# Mutating a nanobody against a Streptomyces ESAT-6-like protein

The target, an ESAT-6-like protein from Streptomyces: MAQGNDGVMLVTYSSLEQAASTIEKQAQRLDQTLEDLQSKIRSVSATFEGDAKTAADAAHKKWDNETRQIHNALKGIARAVREAGPAYQAGDKKAAGNF

The starting binder, a nanobody: QVQLQESGGGLVQAGGSLRLSCAASGSDINFYLMGWYRQAPGKQRELVAHSNNVGLTVYADSVKGRFTISRDNAKNTVYLQMNSLKPEDTAVYYCNAEEFGRYGRDIDYWGQGTQVTVSS

Folding the sequences together gives this model.
Amino acid sequence: MAQGNDGVMLVTYSSLEQAASTIEKQAQRLDQTLEDLQSKIRSVSATFEGDAKTAADAAHKKWDNETRQIHNALKGIARAVREAGPAYQAGDKKAAGNF
Amino acid sequence: QVQLQESGGGLVQAGGSLRLSCAASGSDINFYLMGWYRQAPGKQRELVAHSNNVGLTVYADSVKGRFTISRDNAKNTVYLQMNSLKPEDTAVYYCNAEEFGRYGRDIDYWGQGTQVTVSS
């Protein structure tokens, strides 16, 4: 499997971990880009007043909620990829955690 | 700062069904990987199922085909439908919400647990 035929990936625990880590890194990069963009939009809207300010505030709140949900979706996909391994340890920190 | 309250546990005969509920308050379940874990006496706590905010579900092999995790976003509640119960399913069941850190570590929030006992 040297070339990994057209989307067929050698599936081992190690390669699932690498794929999950890559997804997590891309999620972090996306988060940073979205925060940077929102900051630029806040600079433009900083002087809004009245109805425009109310609308901008609501839009920024919705932006915050949606970006947080995107982050969780991507990280959740990475977790599921990691857990698809046939020897996935159920003893991760949650499985062995104290109450 | 989500707070989780499980309910729906109890005593059931083998082959029976139960539905567990995890009501979340203080935060929206769409911000978390929501899951069910269980711990039998003398054993380590183990994953049963989890569901993310876009509908991706994962199940432990021991429960596949018998248990179903689901979300009701309007009620901010996660469910675990448990069918074809076996004595080995006897455990305390815990709801978990995992917040994936954007700039720090992941954070786990746990409920107090609900006892499920399956008699033969």

The site was largely helical. In the starting model, the binder's CDR1 loop lay against target N65, R68 and Q69, while CDR2 followed the stretch from Q69 to E83. CDR3 reached the target's acidic D31 and E35 and its basic R68, R79 and K94, and framework residues met the target's C-terminal end. Numbering runs sequentially along each chain, not by an antibody scheme.

All structures and binding changes came from a computer model's assessment of each interface, not from measurement. Each mutant was built on and compared with the template, meaning the best design up to that point.

## 1. L56I+Y103R

Binder L56, in CDR2, rested on target I77 and A80, and Y103, in CDR3, hydrogen-bonded to target E35. L56I+Y103R was expected to raise affinity and became the template.

I56 kept the contact with I77, and R103 formed a salt bridge with E35. A positive side chain plausibly suited this acidic patch, although neither mutation was tested alone. Elsewhere, binder Y37 gained a hydrogen bond to target D92, and the binder's F100 backbone lost one to target H71.

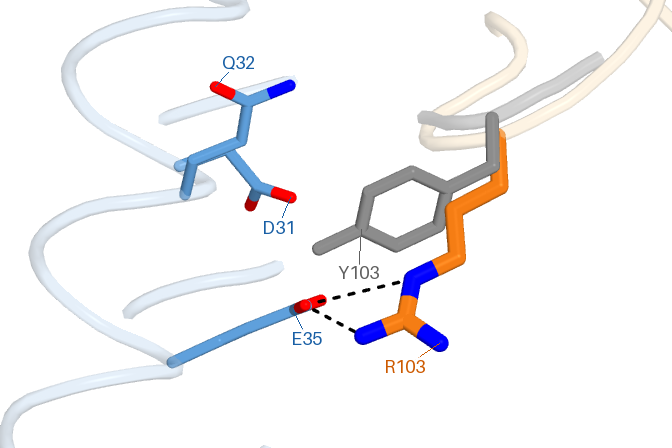
Y103R near target D31, Q32 and E35, with the old side chain in gray, the new one in orange and target residues in blue. Only one of the repeated predictions is pictured each time, with dashes for its possible hydrogen bonds; a bond that most other predictions lack is treated as absent in the text.

## 2. F31Y+N53Q

Binder F31, in CDR1, lay against target N65, R68 and Q69, with a backbone hydrogen bond to N72. N53, in CDR2, touched target A73 and hydrogen-bonded to the Q69 backbone. With F31Y+N53Q, predicted affinity worsened sharply.

Y31 retained only R68 and Q69, while Q53 gave up its predecessor's contacts and rested on target N72. Both side chains were slightly longer, perhaps too long for a close fit against the helix.

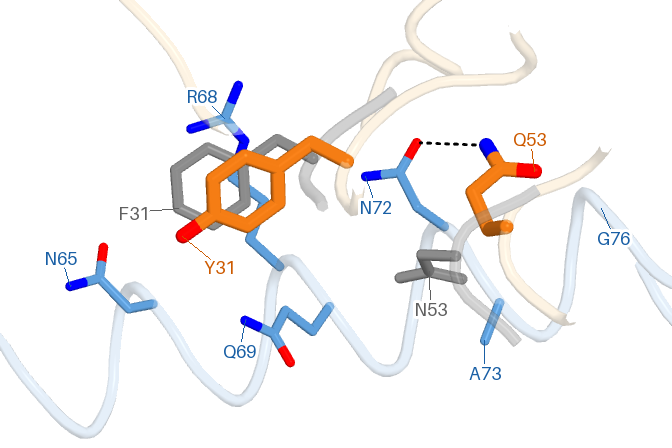
F31Y+N53Q beside target N65, R68, Q69, N72 and A73.

## 3. F31E+Y32D

Binder F31 covered target N65, R68 and Q69, and its CDR1 neighbor Y32 hydrogen-bonded to R68. Our calculations indicated that F31E+Y32D strongly disfavored complex formation.

The model could not place the binder reliably. Acids near an arginine might look attractive, but any such benefit probably failed to offset the loss of aromatic packing.

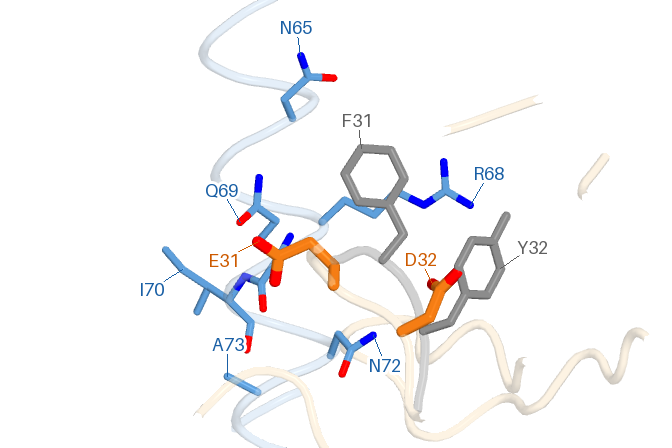
F31E+Y32D laid onto the earlier design's pose, near target N65, R68, Q69 and N72.

## 4. Y32Q+N96G

Binder Y32 hydrogen-bonded to target R68, and N96, at the base of CDR3, to target K94. For Y32Q+N96G, computed affinity fell far below the template's.

No dependable binding arrangement emerged. Losing the ring could have unsettled CDR1, and glycine could have loosened CDR3, but the two effects could not be separated.

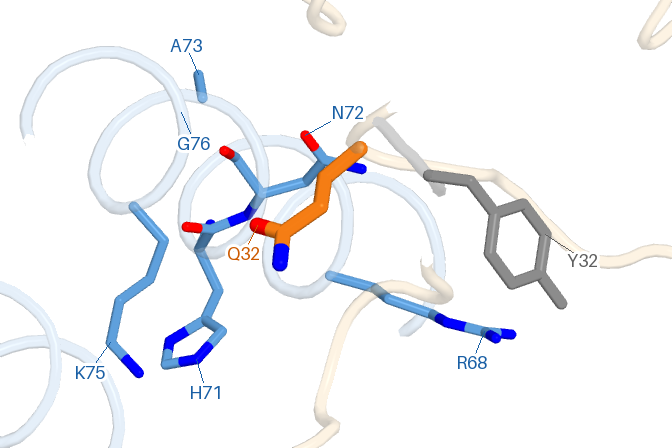
Y32Q laid onto the earlier design's pose, near target R68, H71 and N72.

## 5. N52W

Binder N52, in CDR2, only grazed target G76 and I77. N52W was expected to lower affinity greatly.

The binder's position became uncertain. Glycine lets a partner come very close to a helix, and there was probably no room for tryptophan over G76. Light contact need not mean empty space.

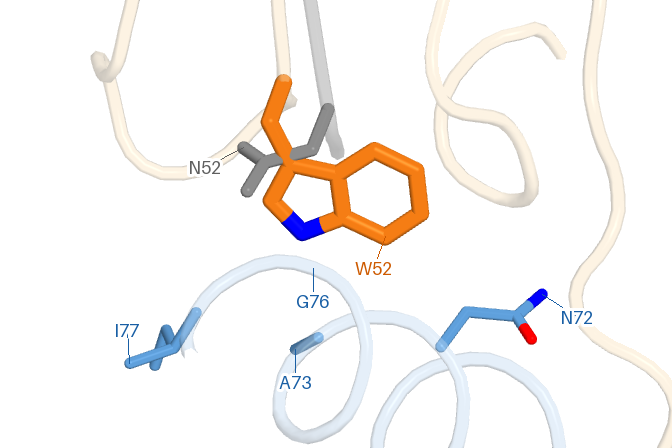
N52W beside target N72, A73, G76 and I77.

## 6. F100V+D108F

In CDR3, binder F100 spread over target N72, K75, G76 and R79, while D108 formed a salt bridge with target K94. Modelled affinity was much worse with F100V+D108F.

The prediction settled on no trustworthy complex. Valine may have been too small to cover the surface under the ring, though replacing an acid with phenylalanine at 108 could also have contributed.

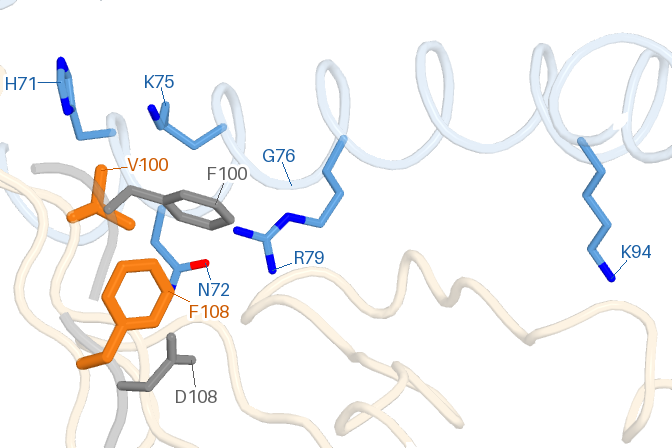
F100V+D108F near target N72, K75, G76, R79 and K94.

## 7. E98R+E99W

Binder E98, in CDR3, formed salt bridges with target R79 and K94, and E99 with target R68. The calculations indicated that E98R+E99W disfavored binding.

The binder adopted a different pose, with W99 against target E35, D36 and S39 and R98 lacking a steady partner. Removing the acids and adding a positive charge probably spoiled the match to the original basic surface.

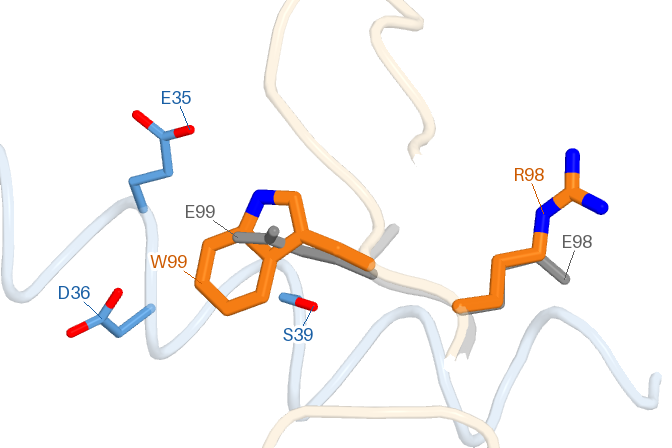
E98R+E99W near target E35, D36 and S39, with the old binder laid onto the new pose.

## 8. V54I

Binder V54, in CDR2, brushed target A73. The predicted affinity of V54I roughly matched the template's, and the mutation was not kept.

I54 packed against target A73 and I77. This hydrophobic patch apparently accommodated the extra carbon, but more contact brought no clear benefit.

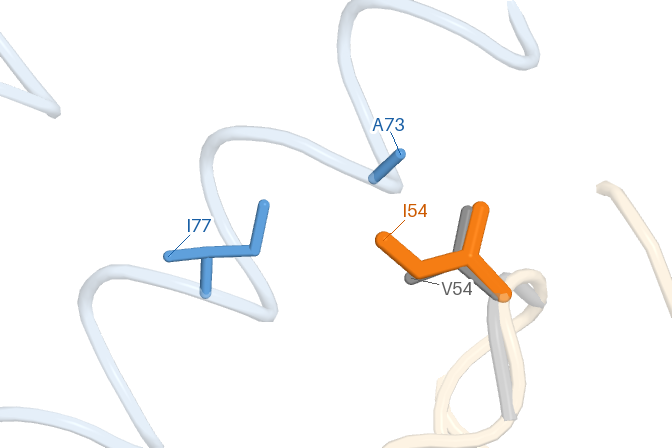
V54I beside target A73 and I77.

## 9. Y32M

Binder Y32 hydrogen-bonded to target R68. Y32M was expected to weaken binding substantially.

M32 made only glancing contact with target N72. Binder N30 left target Q69, and binder Y37 lost its hydrogen bonds to target D92 and K94, although binder D106 gained a salt bridge with target K75. Such scattered changes suggested that the tyrosine helped position the binder as a whole.

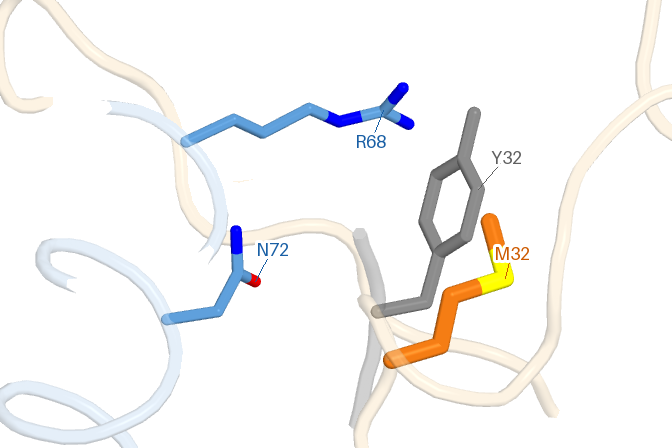
Y32M beside target R68 and N72.

## 10. N30F+F100N

Binder N30, in CDR1, touched target Q69, and F100 covered target N72, K75, G76 and R79. With N30F+F100N, computed affinity dropped steeply.

The model found no convincing placement. A small polar asparagine was probably a poor substitute for the ring at 100, but the added bulk at 30 might have been responsible too.

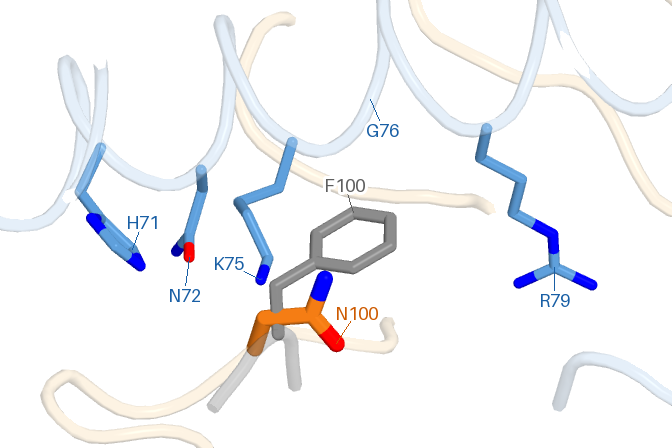
F100N beside target H71, N72, K75, G76 and R79.

## 11. H50P

Binder H50, at the start of CDR2, leaned on target E83 and hydrogen-bonded to it. Our calculations indicated that H50P heavily disfavored the complex.

No reliable pose resulted. Proline cannot donate a hydrogen bond and fits poorly within a beta strand, so it may have both removed the link to E83 and distorted CDR2.

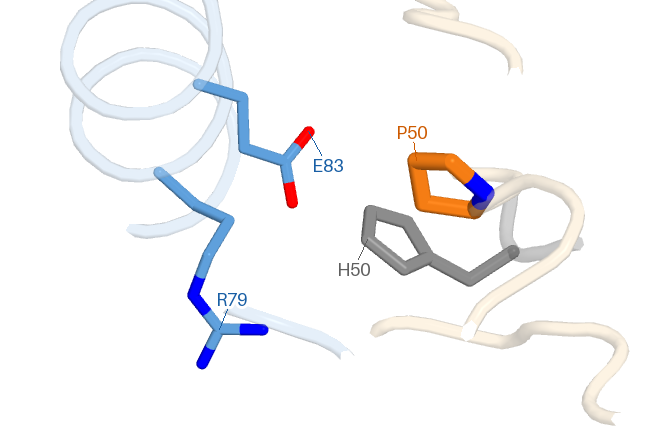
H50P beside target R79 and E83.

## 12. N52T+D108E

Binder N52 skimmed target G76 and I77, and D108 paired with target K94. For N52T+D108E, predicted affinity increased, and this mutant became the template.

T52 packed on G76, and binder V54 now reached I77. E108 had no stable target contact. The hydrogen bonds from binder F31 to target N72, Y37 to D92 and G101 to K75 also disappeared. Compact threonine may have fitted over the glycine where tryptophan could not, though its effect was not isolated. The salt bridge at 108 appeared dispensable.

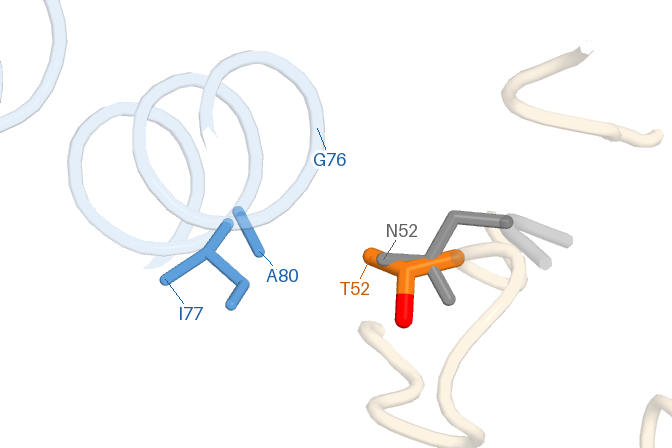
N52T beside target G76, I77 and A80.

## 13. Y32W

In the new template, binder Y32 made only faint contact with target R68. Y32W was expected to reduce affinity markedly, so it was not kept.

W32 touched R68 just as lightly, so the contacts did not explain the loss. An aromatic ring alone seemed insufficient here.

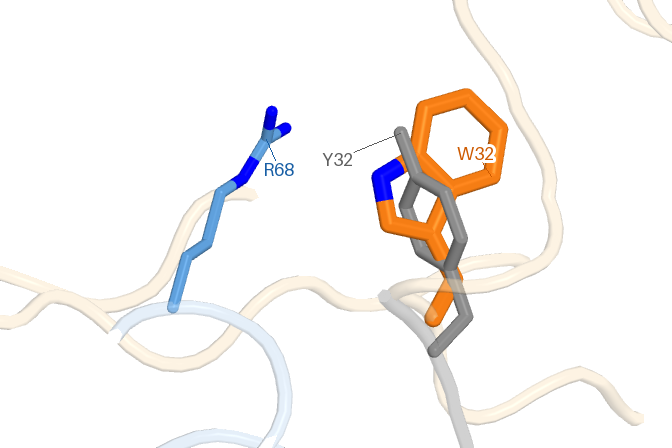
Y32W beside target R68.

## 14. V58T

Binder V58, in CDR2, rested on target A80 and E83. Modelled affinity improved with V58T, which became the template.

T58 preserved that packing and added a hydrogen bond to E83. Threonine has nearly valine's shape, with a hydroxyl in place of a methyl, so it probably satisfied the nearby carboxylate without disturbing the fit. This gain could be assigned to a single mutation.

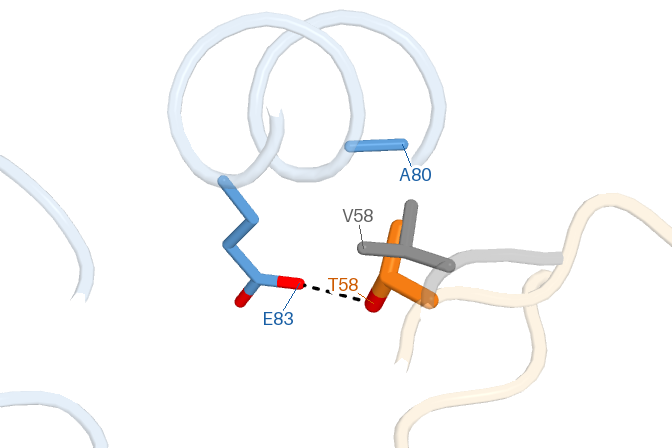
V58T beside target A80 and E83.

## 15. E98Y+F100E

Binder E98 formed a salt bridge with target R79. F100 covered target N72, K75, G76 and R79, with a backbone hydrogen bond to N72. The calculations indicated that E98Y+F100E strongly disfavored binding.

The pose shifted, and Y98 merely packed on R79. E100 gained a salt bridge with target K75 but sat near the like-charged target E24. Binder T52 and V54 lost their hold on target G76 and I77. The new contacts apparently did not make up for the lost ring and original charge pair.

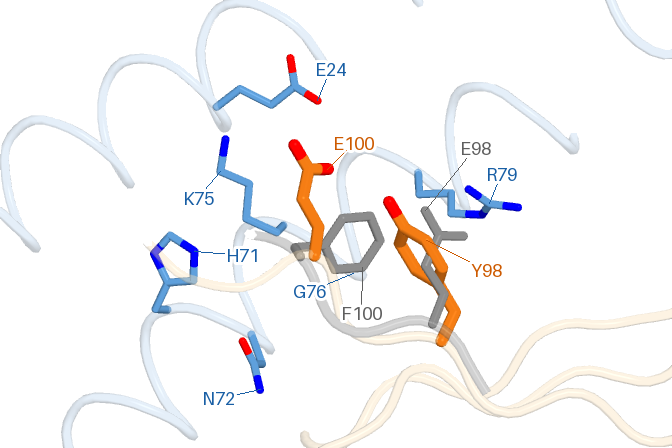
E98Y+F100E near target E24, K75, G76 and R79.

## 16. Y32D

Binder Y32 lay at the edge of contact with target R68. With Y32D, computed affinity decreased greatly relative to the template.

The binder could not be placed with confidence. Aspartate, tested earlier alongside F31E, was thus damaging on its own here, despite the nearby positive charge. The tyrosine's shape probably mattered more than an opportunity for charge pairing.

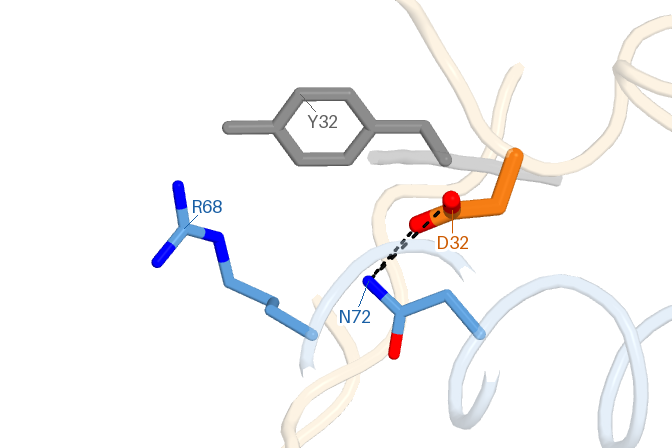
Y32D beside target R68 and N72.

## 17. Y32G

Binder Y32, which grazed target R68, lost its side chain altogether in Y32G. This mutation was expected to lower affinity.

The pose shifted, and the G32 backbone hydrogen-bonded to target N72. Binder I29 moved onto target N65 and R68, and binder D28 paired with target K61, but binder F31 lost its packing on N65, R68 and Q69. The tyrosine may therefore have held CDR1 in the shape that presented F31.

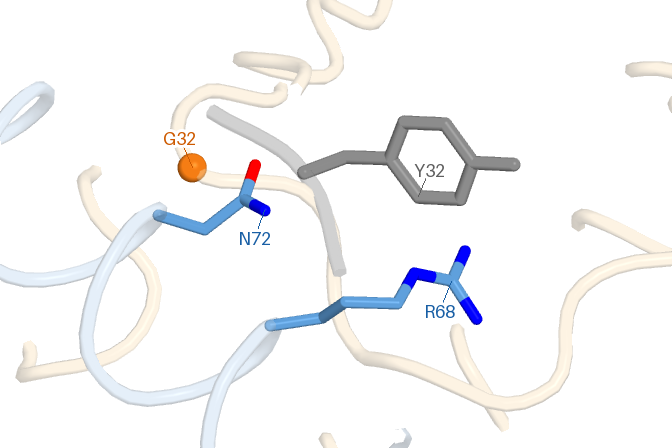
Y32G beside target R68 and N72.

## 18. Y32W

Y32W was tried again, now on the template carrying T58, where binder Y32 still only brushed target R68. Predicted affinity worsened, though less severely than in mutant 13.

W32 had no steady target contact. Binder N30 lost target Q69 and binder V54 lost target I77, while binder N53 gained contact with target N72. The larger ring may have nudged the neighboring loops out of place.

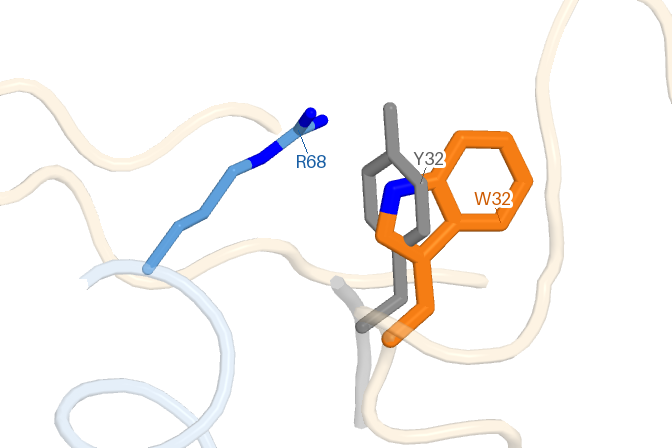
Y32W beside target R68.

## The overall best design

Mutant 14 was the best design, carrying N52T+L56I+V58T+Y103R+D108E. Its interface was modelled with confidence, and its predicted binding was far better than the starting nanobody's.

Its sequence: QVQLQESGGGLVQAGGSLRLSCAASGSDINFYLMGWYRQAPGKQRELVAHSTNVGITTYADSVKGRFTISRDNAKNTVYLQMNSLKPEDTAVYYCNAEEFGRRGRDIEYWGQGTQVTVSS

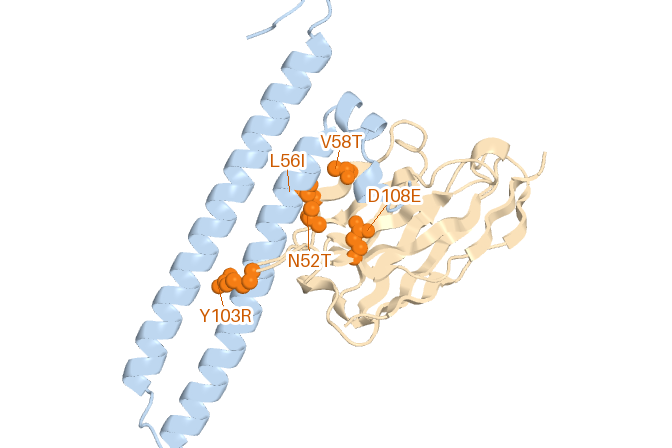
The whole final complex, with the target in pale blue, the binder in pale orange and side chains that differ from the start as orange spheres.

## What this target wants from a binder

The predictions favored compact CDR2 side chains along the target helix: threonine at binder 52 over target G76, valine or isoleucine at 54 against A73 and I77, and isoleucine at 56 against I77. Target E83 was best served by hydrogen-bonding partners, histidine at binder 50 and threonine at 58.

In CDR3, the favored design matched local charge. Binder E98 and E99 faced target R79 and R68, while binder R102 and R103 met the acidic patch of target D31 and E35. A salt bridge from binder 108 to target K94 did not appear necessary.

The predictions also favored keeping binder F31 on target N65, R68 and Q69, N53 bonded to the Q69 backbone, and F100 across N72, K75, G76 and R79, although these positions were only ever changed alongside others. The evidence was firmer for binder Y32, where every replacement lowered predicted affinity despite the tyrosine's modest contact with the target.

The changes to avoid, by these predictions, were bulk at binder 52, proline at 50, loss of the CDR3 acids at 98 and 99, and trading the interface's aromatic rings for charges.